# Fitting a nanobody to a nucleoside 2-deoxyribosyltransferase

A protein surface that mixes charged side chains, hydrophobic groups and exposed backbone makes competing demands on a binder. Covering the hydrophobic parts is favorable, but a polar group that loses its water needs a new partner. That is the problem posed by this site, a patch of helices and loops on the nucleoside 2-deoxyribosyltransferase of *Sphingobacterium*.

The target sequence: MNKTQVTVYIAGPISGHDDLNRSAFKTMQDELESLGFHTLNPHEFCESIKSPNPSDPKYYRAGMITLASQATDIIFLDGWQYSAGAQLEHKAAALFGIGIHFSTEDLIRKYSNQ

The starting nanobody: QVQLVESGGGLVQPGGSLRLSCAASGSLFSSMVMGWYRQAPGEQRESVASMNTKGKAYYADSVKGRFTISRDNAKNTVALQMNSLKPEDTAVYYCHAILLFNRRLNAYWGQGTQVTVSS

Here is the predicted structure of the unmutated complex.
Amino acid sequence: MNKTQVTVYIAGPISGHDDLNRSAFKTMQDELESLGFHTLNPHEFCESIKSPNPSDPKYYRAGMITLASQATDIIFLDGWQYSAGAQLEHKAAALFGIGIHFSTEDLIRKYSNQ
Amino acid sequence: QVQLVESGGGLVQPGGSLRLSCAASGSLFSSMVMGWYRQAPGEQRESVASMNTKGKAYYADSVKGRFTISRDNAKNTVALQMNSLKPEDTAVYYCHAILLFNRRLNAYWGQGTQVTVSS
């Protein structure tokens, strides 16, 4: 497959939100895909995990495996600074050399530059 | 290299319909985000509709329910069906493609086709 694929992991708070922040993740996903990026949305790749606890370690492990194995870049939703899972993913991305972004503008700038 | 060629523009009365078509060159069409922009005189170019590589469509609020974007990956074409046209839809319409290739976003534009809605 094409080594030039850009795959963006979407990170942000989930626990503590009424809809588990699904609409914020979906909105970002739609925006990124409208620009040609492939996306990784935790609400999609964790769908098979059926735990009533949104802080179940299985979610953190699935996120880390997916981030480490598939992502070239990560983008953070508002409020990520107060989410244990997002904080972990931020630190991991920094150590793994995964590109870190806080806006779609940052991603566009990175991939539009020569 | 991607070339985009529009067709289907013209003059139409208010309430009428037009269908724009855009043919794209090359073998990477299915990997492109295809769309339509428009620009009226003295105005900024604005997005009208787009369709990602998975076939999901996005529309400007001003055209929702009246315009429909579609793509045919076998024919390398994208189309914009414009119904219930209003004078404010008058603009040059541009076919647009985004291709993420070799870790670089590339944008391609057609030459534009004039749409005029006038009694």

All structures and binding outcomes here are computed predictions, and none comes from an experiment. Residues are numbered sequentially along each chain, without an antibody numbering scheme, and CDR1 to CDR3 are the nanobody's binding loops. Each variant is built on and compared with the baseline, the best design so far.

## N52H, Y58I and L105F

N52H and Y58I in CDR2, together with L105F in CDR3, are predicted to be harmful. Neither the starting nanobody nor this variant can be placed reliably on the target, so there are no trustworthy contacts to explain why.

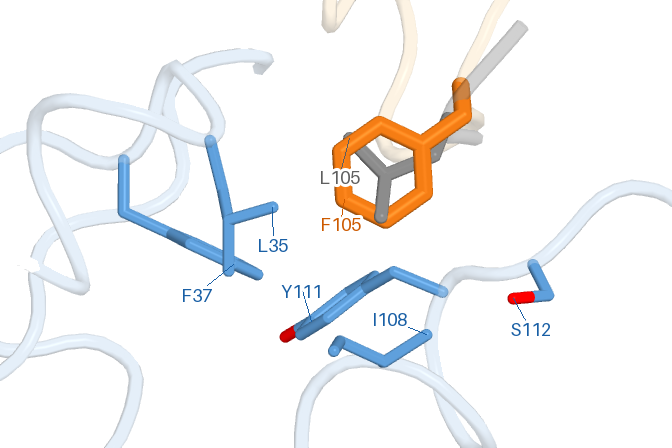
L105F, with the old side chain in gray, the new one in orange, and target residues L35, F37, I108, Y111 and S112 in blue. In every panel, a dashed line is a polar contact in that particular model; the description keeps to bonds found in a majority of the models.

## Y58F, I98V and N102D

With Y58F in CDR2 and I98V and N102D in CDR3, predicted affinity falls. The replacements remove a hydroxyl, trim a hydrophobic side chain and add a negative charge, but the binding geometry remains uncertain.

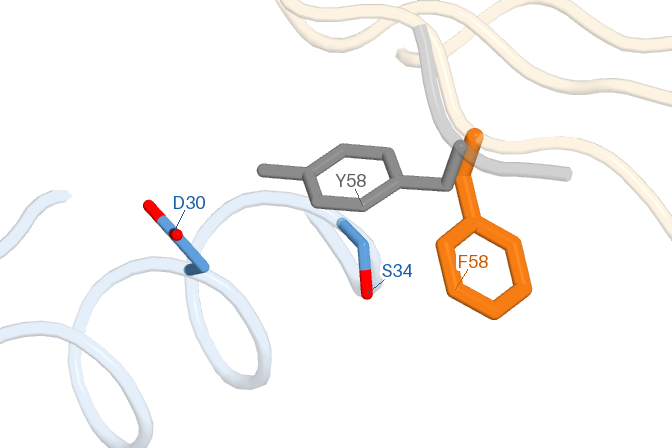
Y58F beside target residues D30 and S34.

## V33I and K54V

Pairing V33I in CDR1 with K54V in CDR2 reduces predicted binding. Both loops become more hydrophobic, yet no dependable arrangement of the complex emerges.

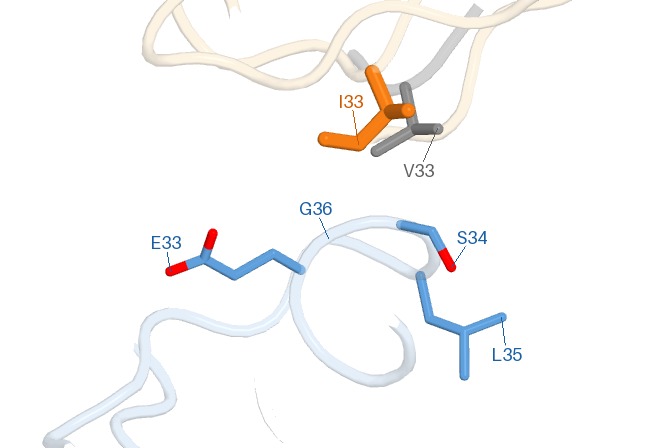
V33I with target residues E33, S34, L35 and G36.

## V33A, Y58L and L105D

V33A, Y58L and L105D, one in each loop, are predicted to destabilize the complex. Its structure is again too uncertain to interpret, and the starting sequence remains the baseline.

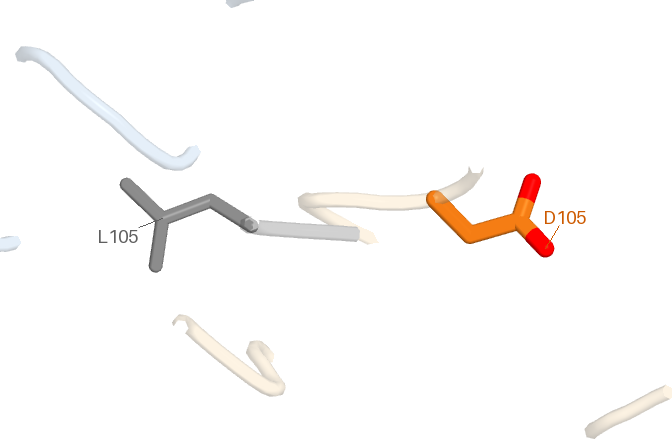
L105D, with the old binder overlaid on the new pose and no target residue near enough to draw.

## Y58F, F101Y and R104Q

Combining Y58F in CDR2 with F101Y and R104Q in CDR3 improves predicted binding, and all three enter the baseline.

The nanobody now has a defined position. Its F58 rests against the target's helical D30, its Q104 lies against N113 in the target's tail, and its Y101 grazes target T4. Shedding a hydroxyl or a positive charge may make these surfaces easier to bring together. No single replacement can take the credit, and Y58F has already appeared in an unsuccessful combination.

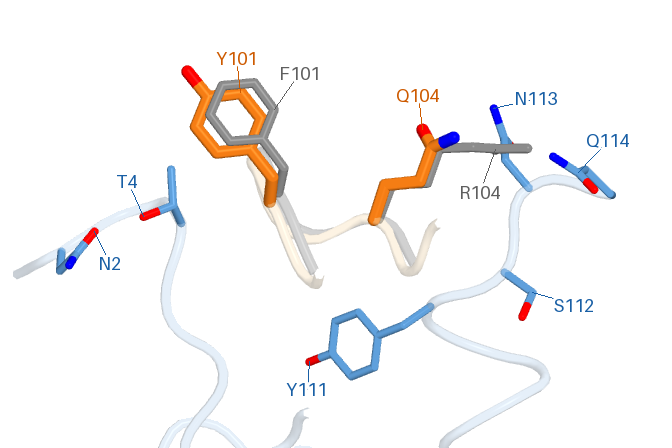
R104Q and F101Y with target residues including T4, Y111, N113 and Q114.

## S31E and L105W

Predicted affinity rises sharply with S31E in CDR1 and L105W in CDR3. Both are carried forward.

The nanobody's L105 already lies against target Y111 and shares a backbone-to-backbone hydrogen bond with it. W105 keeps these interactions, reaches target F37 and I108, and hydrogen bonds to the backbone of target L35. Tryptophan seems suited to this spot because it combines a broad hydrophobic face with a ring NH that can donate a hydrogen bond.

Elsewhere, the nanobody's N52 and K54 let go of target E33. Nanobody position 31 has no persistent contact before or after, so W105 is the likelier source of the gain, although the pair is not separated.

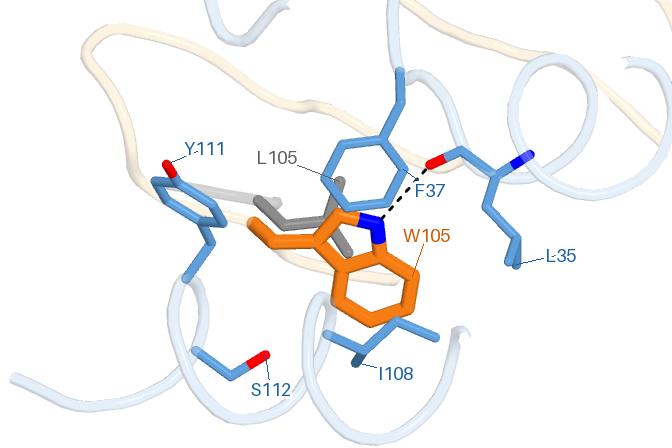
L105W among target residues L35, F37, I108, Y111 and S112.

## V33I and L100Y

V33I in CDR1 and L100Y in CDR3 are predicted to be very harmful. In the baseline, nanobody V33 only brushes target E33, S34 and G36, while L100 nestles against the target's hydrophobic V6 and F37. The variant can no longer be positioned with confidence. Tyrosine may be too large or too polar for the leucine's place, but the added bulk at 33 could also matter.

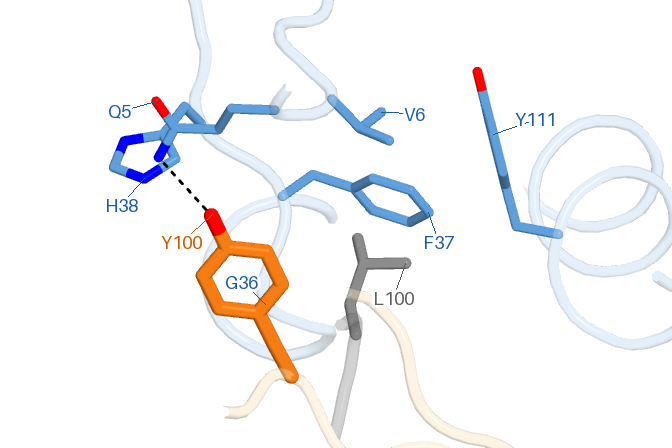
L100Y with target residues including V6, F37, H38 and Y111.

## S50T, Q104V and W105L

Predicted binding is greatly reduced by S50T in CDR2 with Q104V and W105L in CDR3. Leucine at 105 holds on to target Y111 but gives up F37, I108 and the hydrogen bond to L35, plausibly the main cost. The nanobody also loses its light touch on target S34 from position 50, and position 104 shifts from target Q114 to N113. A new salt bridge between nanobody K54 and target E33 does not compensate.

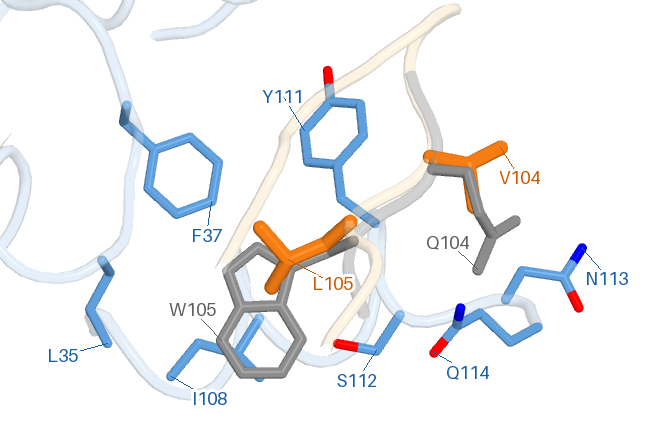
W105L and Q104V with target residues including F37, Y111, N113 and Q114.

## S50K, F58T and W105Y

S50K, F58T and W105Y are predicted to destabilize the complex severely. Tyrosine preserves the packing against target F37, I108 and Y111, though not the hydrogen bond to L35. In CDR2, the baseline's F58 spreads over target D30, E33 and S34, whereas the small T58 makes no lasting contact. K50, like the serine it replaces, only skims target S34. The size of the loss may reflect damage to both loops' contacts at once.

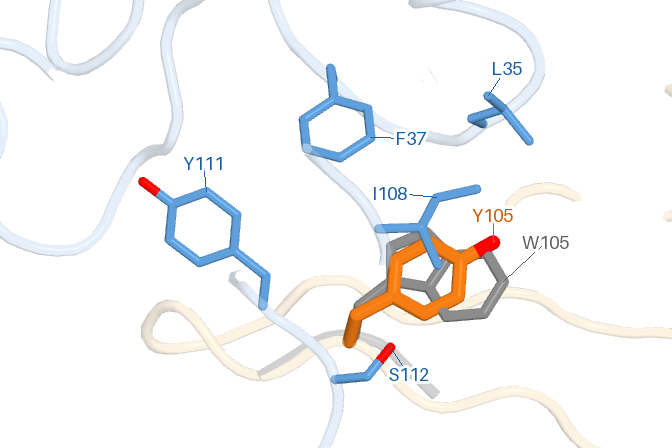
W105Y among target residues L35, F37, I108, Y111 and S112.

## K56Q and N102T

With K56Q in CDR2 and N102T in CDR3, predicted affinity falls steeply. The nanobody's K56 forms salt bridges with target D30 and E33, despite the nearby positive charge of target K26. Neutral glutamine makes no stable contact in its place.

Position 102 grazes target T4 either way, which points to the lost charge as the likely cause. Nanobody K54 picks up a salt bridge to target E33, but that appears to be no substitute.

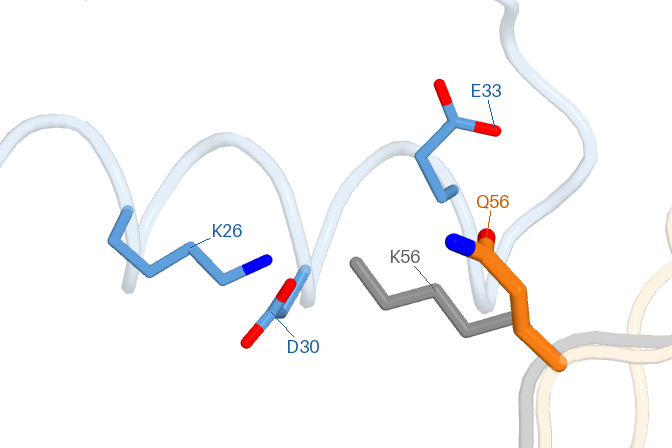
K56Q with target residues K26, D30 and E33.

## N102Q and W105S

The CDR3 pair N102Q and W105S is predicted to be highly harmful. The variant has no reliable placement, so any explanation rests on the baseline. There, N102 hardly reaches target T4, while W105 covers a hydrophobic patch that serine is probably much too small to fill.

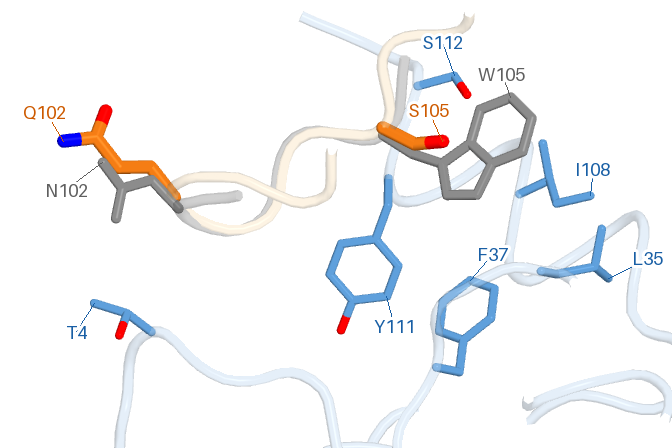
W105S and N102Q overlaid on the earlier design's pose, with target residues including T4, F37 and Y111.

## V33S and F58K

V33S and F58K strongly reduce predicted binding. The nanobody's S33 gains a hydrogen bond to the backbone of target S34, and its N52 settles against target E33. However, K58 makes only glancing contact with target D30, E31 and S34, where phenylalanine lay against the helix. No salt bridge forms at 58 despite the acidic neighbors, suggesting that packing matters more than charge at this position.

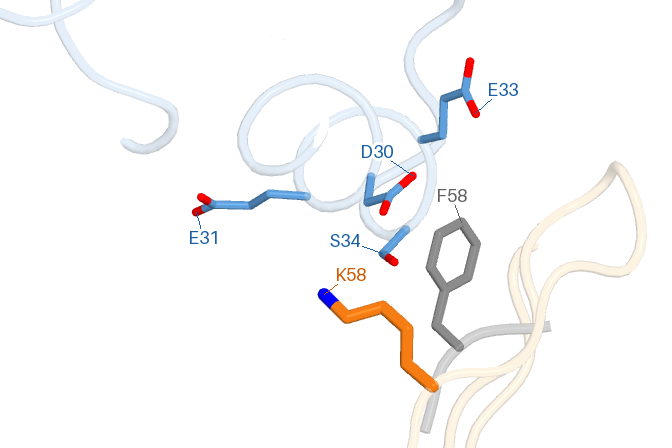
F58K with target residues D30, E31, E33 and S34.

## V33I and F58I

Predicted affinity falls when V33I is paired with F58I. The larger I33 presses against target S34, but I58 loses the ring's contacts with target D30, E33 and S34. Hydrophobicity alone seems insufficient at 58, perhaps because a branched side chain lacks the reach and flat face of phenylalanine.

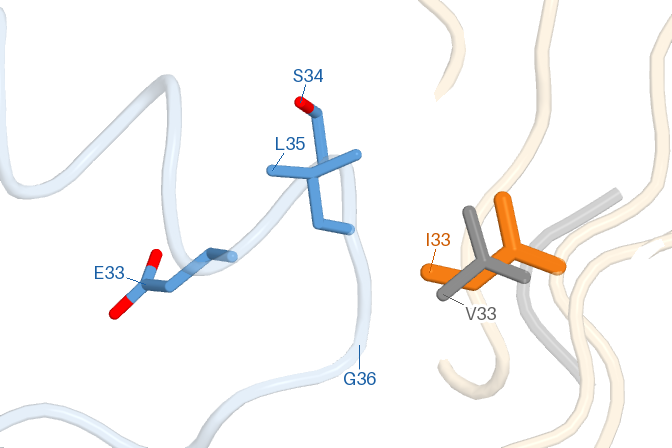
V33I beside target residues E33, S34, L35 and G36.

## Q104R and W105L

Together, Q104R and W105L are predicted to destabilize the complex greatly. Arginine lies against target Q114, as glutamine does. Leucine retains target F37 and Y111 but loses I108 and the hydrogen bond to L35, again suggesting that it cannot do tryptophan's job. Added CDR2 contacts, from K54 to target E33 and from K56 to target D30, do not make up the difference.

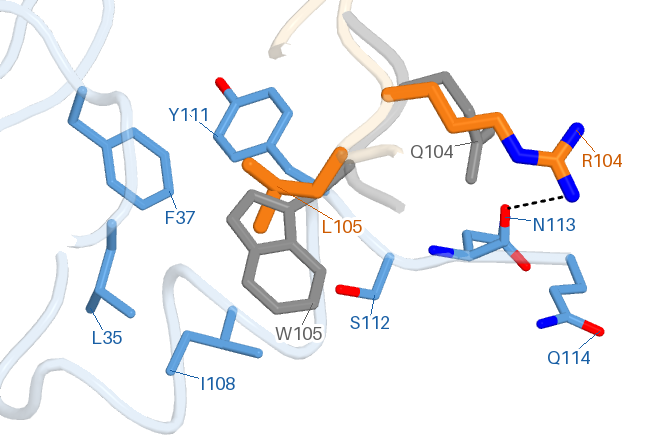
W105L and Q104R with target residues including L35, F37, I108, Y111 and Q114.

## A57E and N106T

A57E in CDR2 and N106T in CDR3 are predicted to be helpful, and both join the baseline.

Neither position has a consistent target contact before or after, so direct contacts do not explain the gain. Elsewhere, nanobody K54 acquires a hydrogen bond to target H38. Position 57 sits between the nanobody's K56 and F58, and 106 follows W105, so an indirect effect on loop shape is possible.

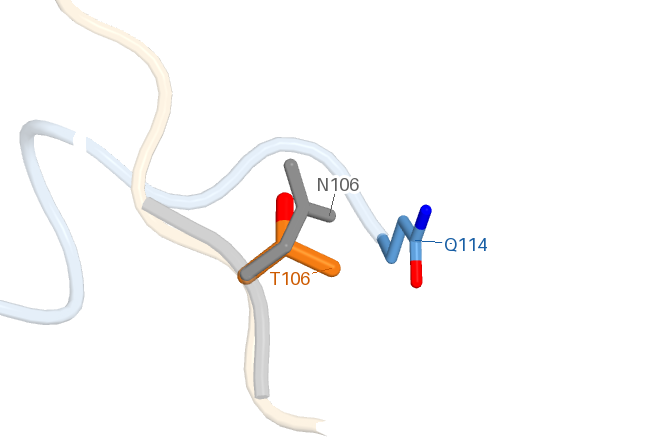
N106T with target residue Q114.

## Q104R and W105Y

Against the updated baseline, Q104R with W105Y reduces predicted binding. The nanobody's Q104 now hydrogen bonds to target N113, while arginine merely brushes target Y111 and Q114. Y105 keeps the hydrophobic packing and the backbone bond to target Y111, but lacks W105's hydrogen bonds to target L35 and S112.

The loss is milder than with Q104R and W105L, hinting that an aromatic ring is the better stand-in, although the baselines differ.

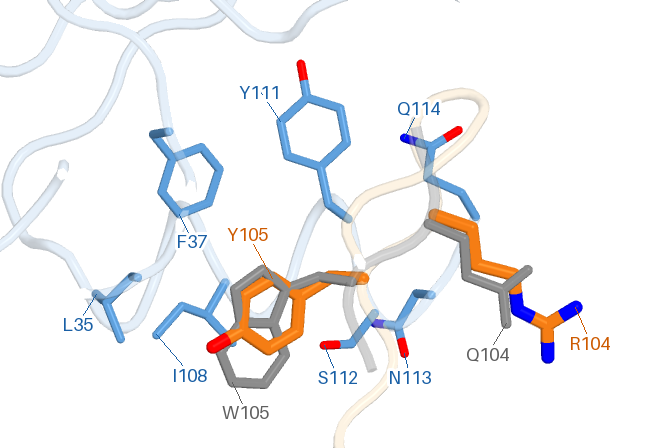
W105Y and Q104R with target residues including F37, I108, Y111 and N113.

## M34V, K54R and W105L

Predicted affinity drops a long way with M34V, K54R and W105L. Position 34 in CDR1 makes no regular target contact with either side chain. R54 exchanges the hydrogen bond to target H38 for a salt bridge with target E33. L105 loses target I108 and the hydrogen bonds to L35 and S112, which probably accounts for much of the decline.

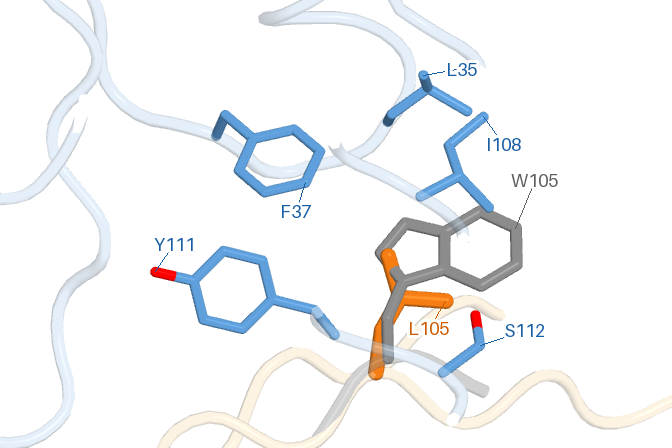
W105L among target residues L35, F37, I108, Y111 and S112.

## R103E and W105I

R103E and W105I in CDR3 are predicted to do great harm, leaving the nanobody's placement uncertain. The baseline's R103 rests on target T4 and Y111, so it shares Y111 with W105. Reversing one residue's charge and removing the other's ring may undo that shared packing, but their effects cannot be separated.

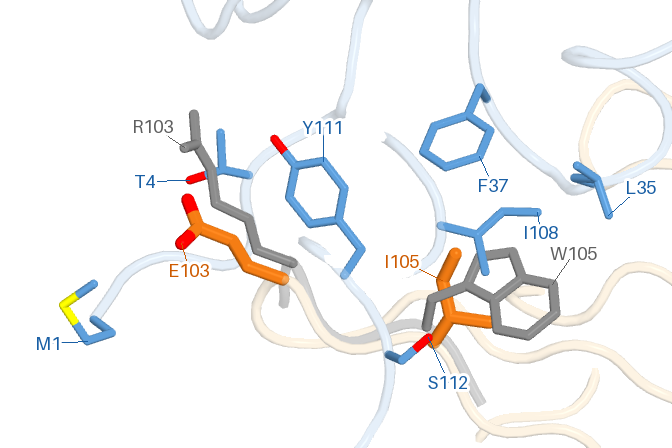
W105I and R103E with target residues including T4, F37, I108 and Y111.

## S30E, K54R and W105R

With S30E, K54R and W105R, predicted binding is much reduced. Position 30 in CDR1 has no sustained contact in either form, and R54 again trades target H38 for E33. R105 keeps the hydrogen bonds to the backbones of target L35 and Y111 and lies against F37 and Y111, but loses I108 and S112. This suggests that a hydrogen bond donor is not enough without tryptophan's broad ring, though the other replacements may contribute.

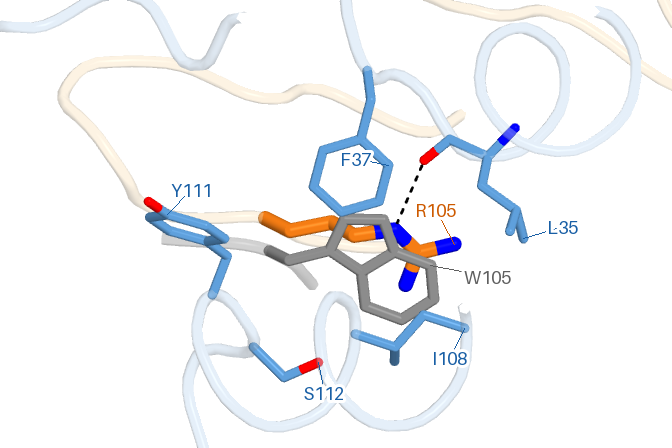
W105R among target residues L35, F37, I108, Y111 and S112.

## The resulting design

The best design overall is the baseline established by A57E and N106T: QVQLVESGGGLVQPGGSLRLSCAASGSLFSEMVMGWYRQAPGEQRESVASMNTKGKEFYADSVKGRFTISRDNAKNTVALQMNSLKPEDTAVYYCHAILLYNRQWTAYWGQGTQVTVSS

It carries S31E, A57E, Y58F, F101Y, R104Q, L105W and N106T. Its predicted binding is far better than that of the starting nanobody, and its interface is modelled with confidence.

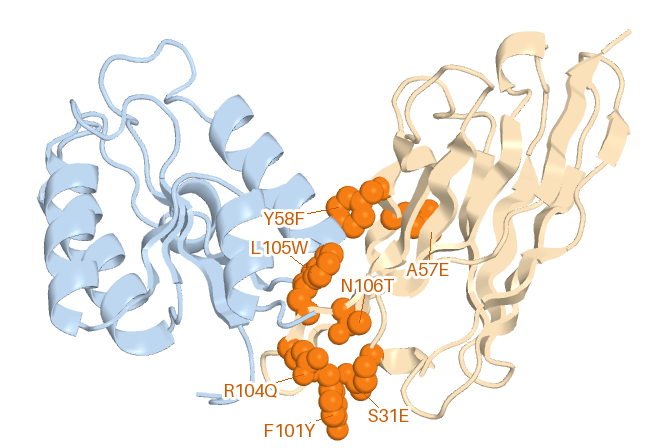
The whole final complex, with the target in pale blue, the nanobody in pale orange and side chains that differ from the start as orange spheres.

## What this target wants from a binder

In CDR3, the predictions favor tryptophan at 105, where it covers target F37, I108 and Y111 and hydrogen bonds to L35, Y111 and S112. Aliphatic side chains complete the hydrophobic contact, with I98 on target L35 and L100 on target V6 and F37. The long R103 lies against target T4 and Y111, and the neutral amide of Q104 suits target N113.

In CDR2, they favor a positive charge at 56 to pair with target D30 and E33, and a flat phenylalanine at 58 against the same helix. Lysine at 54 adds a hydrogen bond to target H38.

The predictions argue against replacing W105, neutralizing K56, removing the ring at 58 or putting tyrosine at 100, with the caution that each was tried alongside other replacements. They also give little reason to chase a salt bridge from position 54 to target E33, which repeatedly appears without rescuing a variant that has lost contacts at 56 or 105.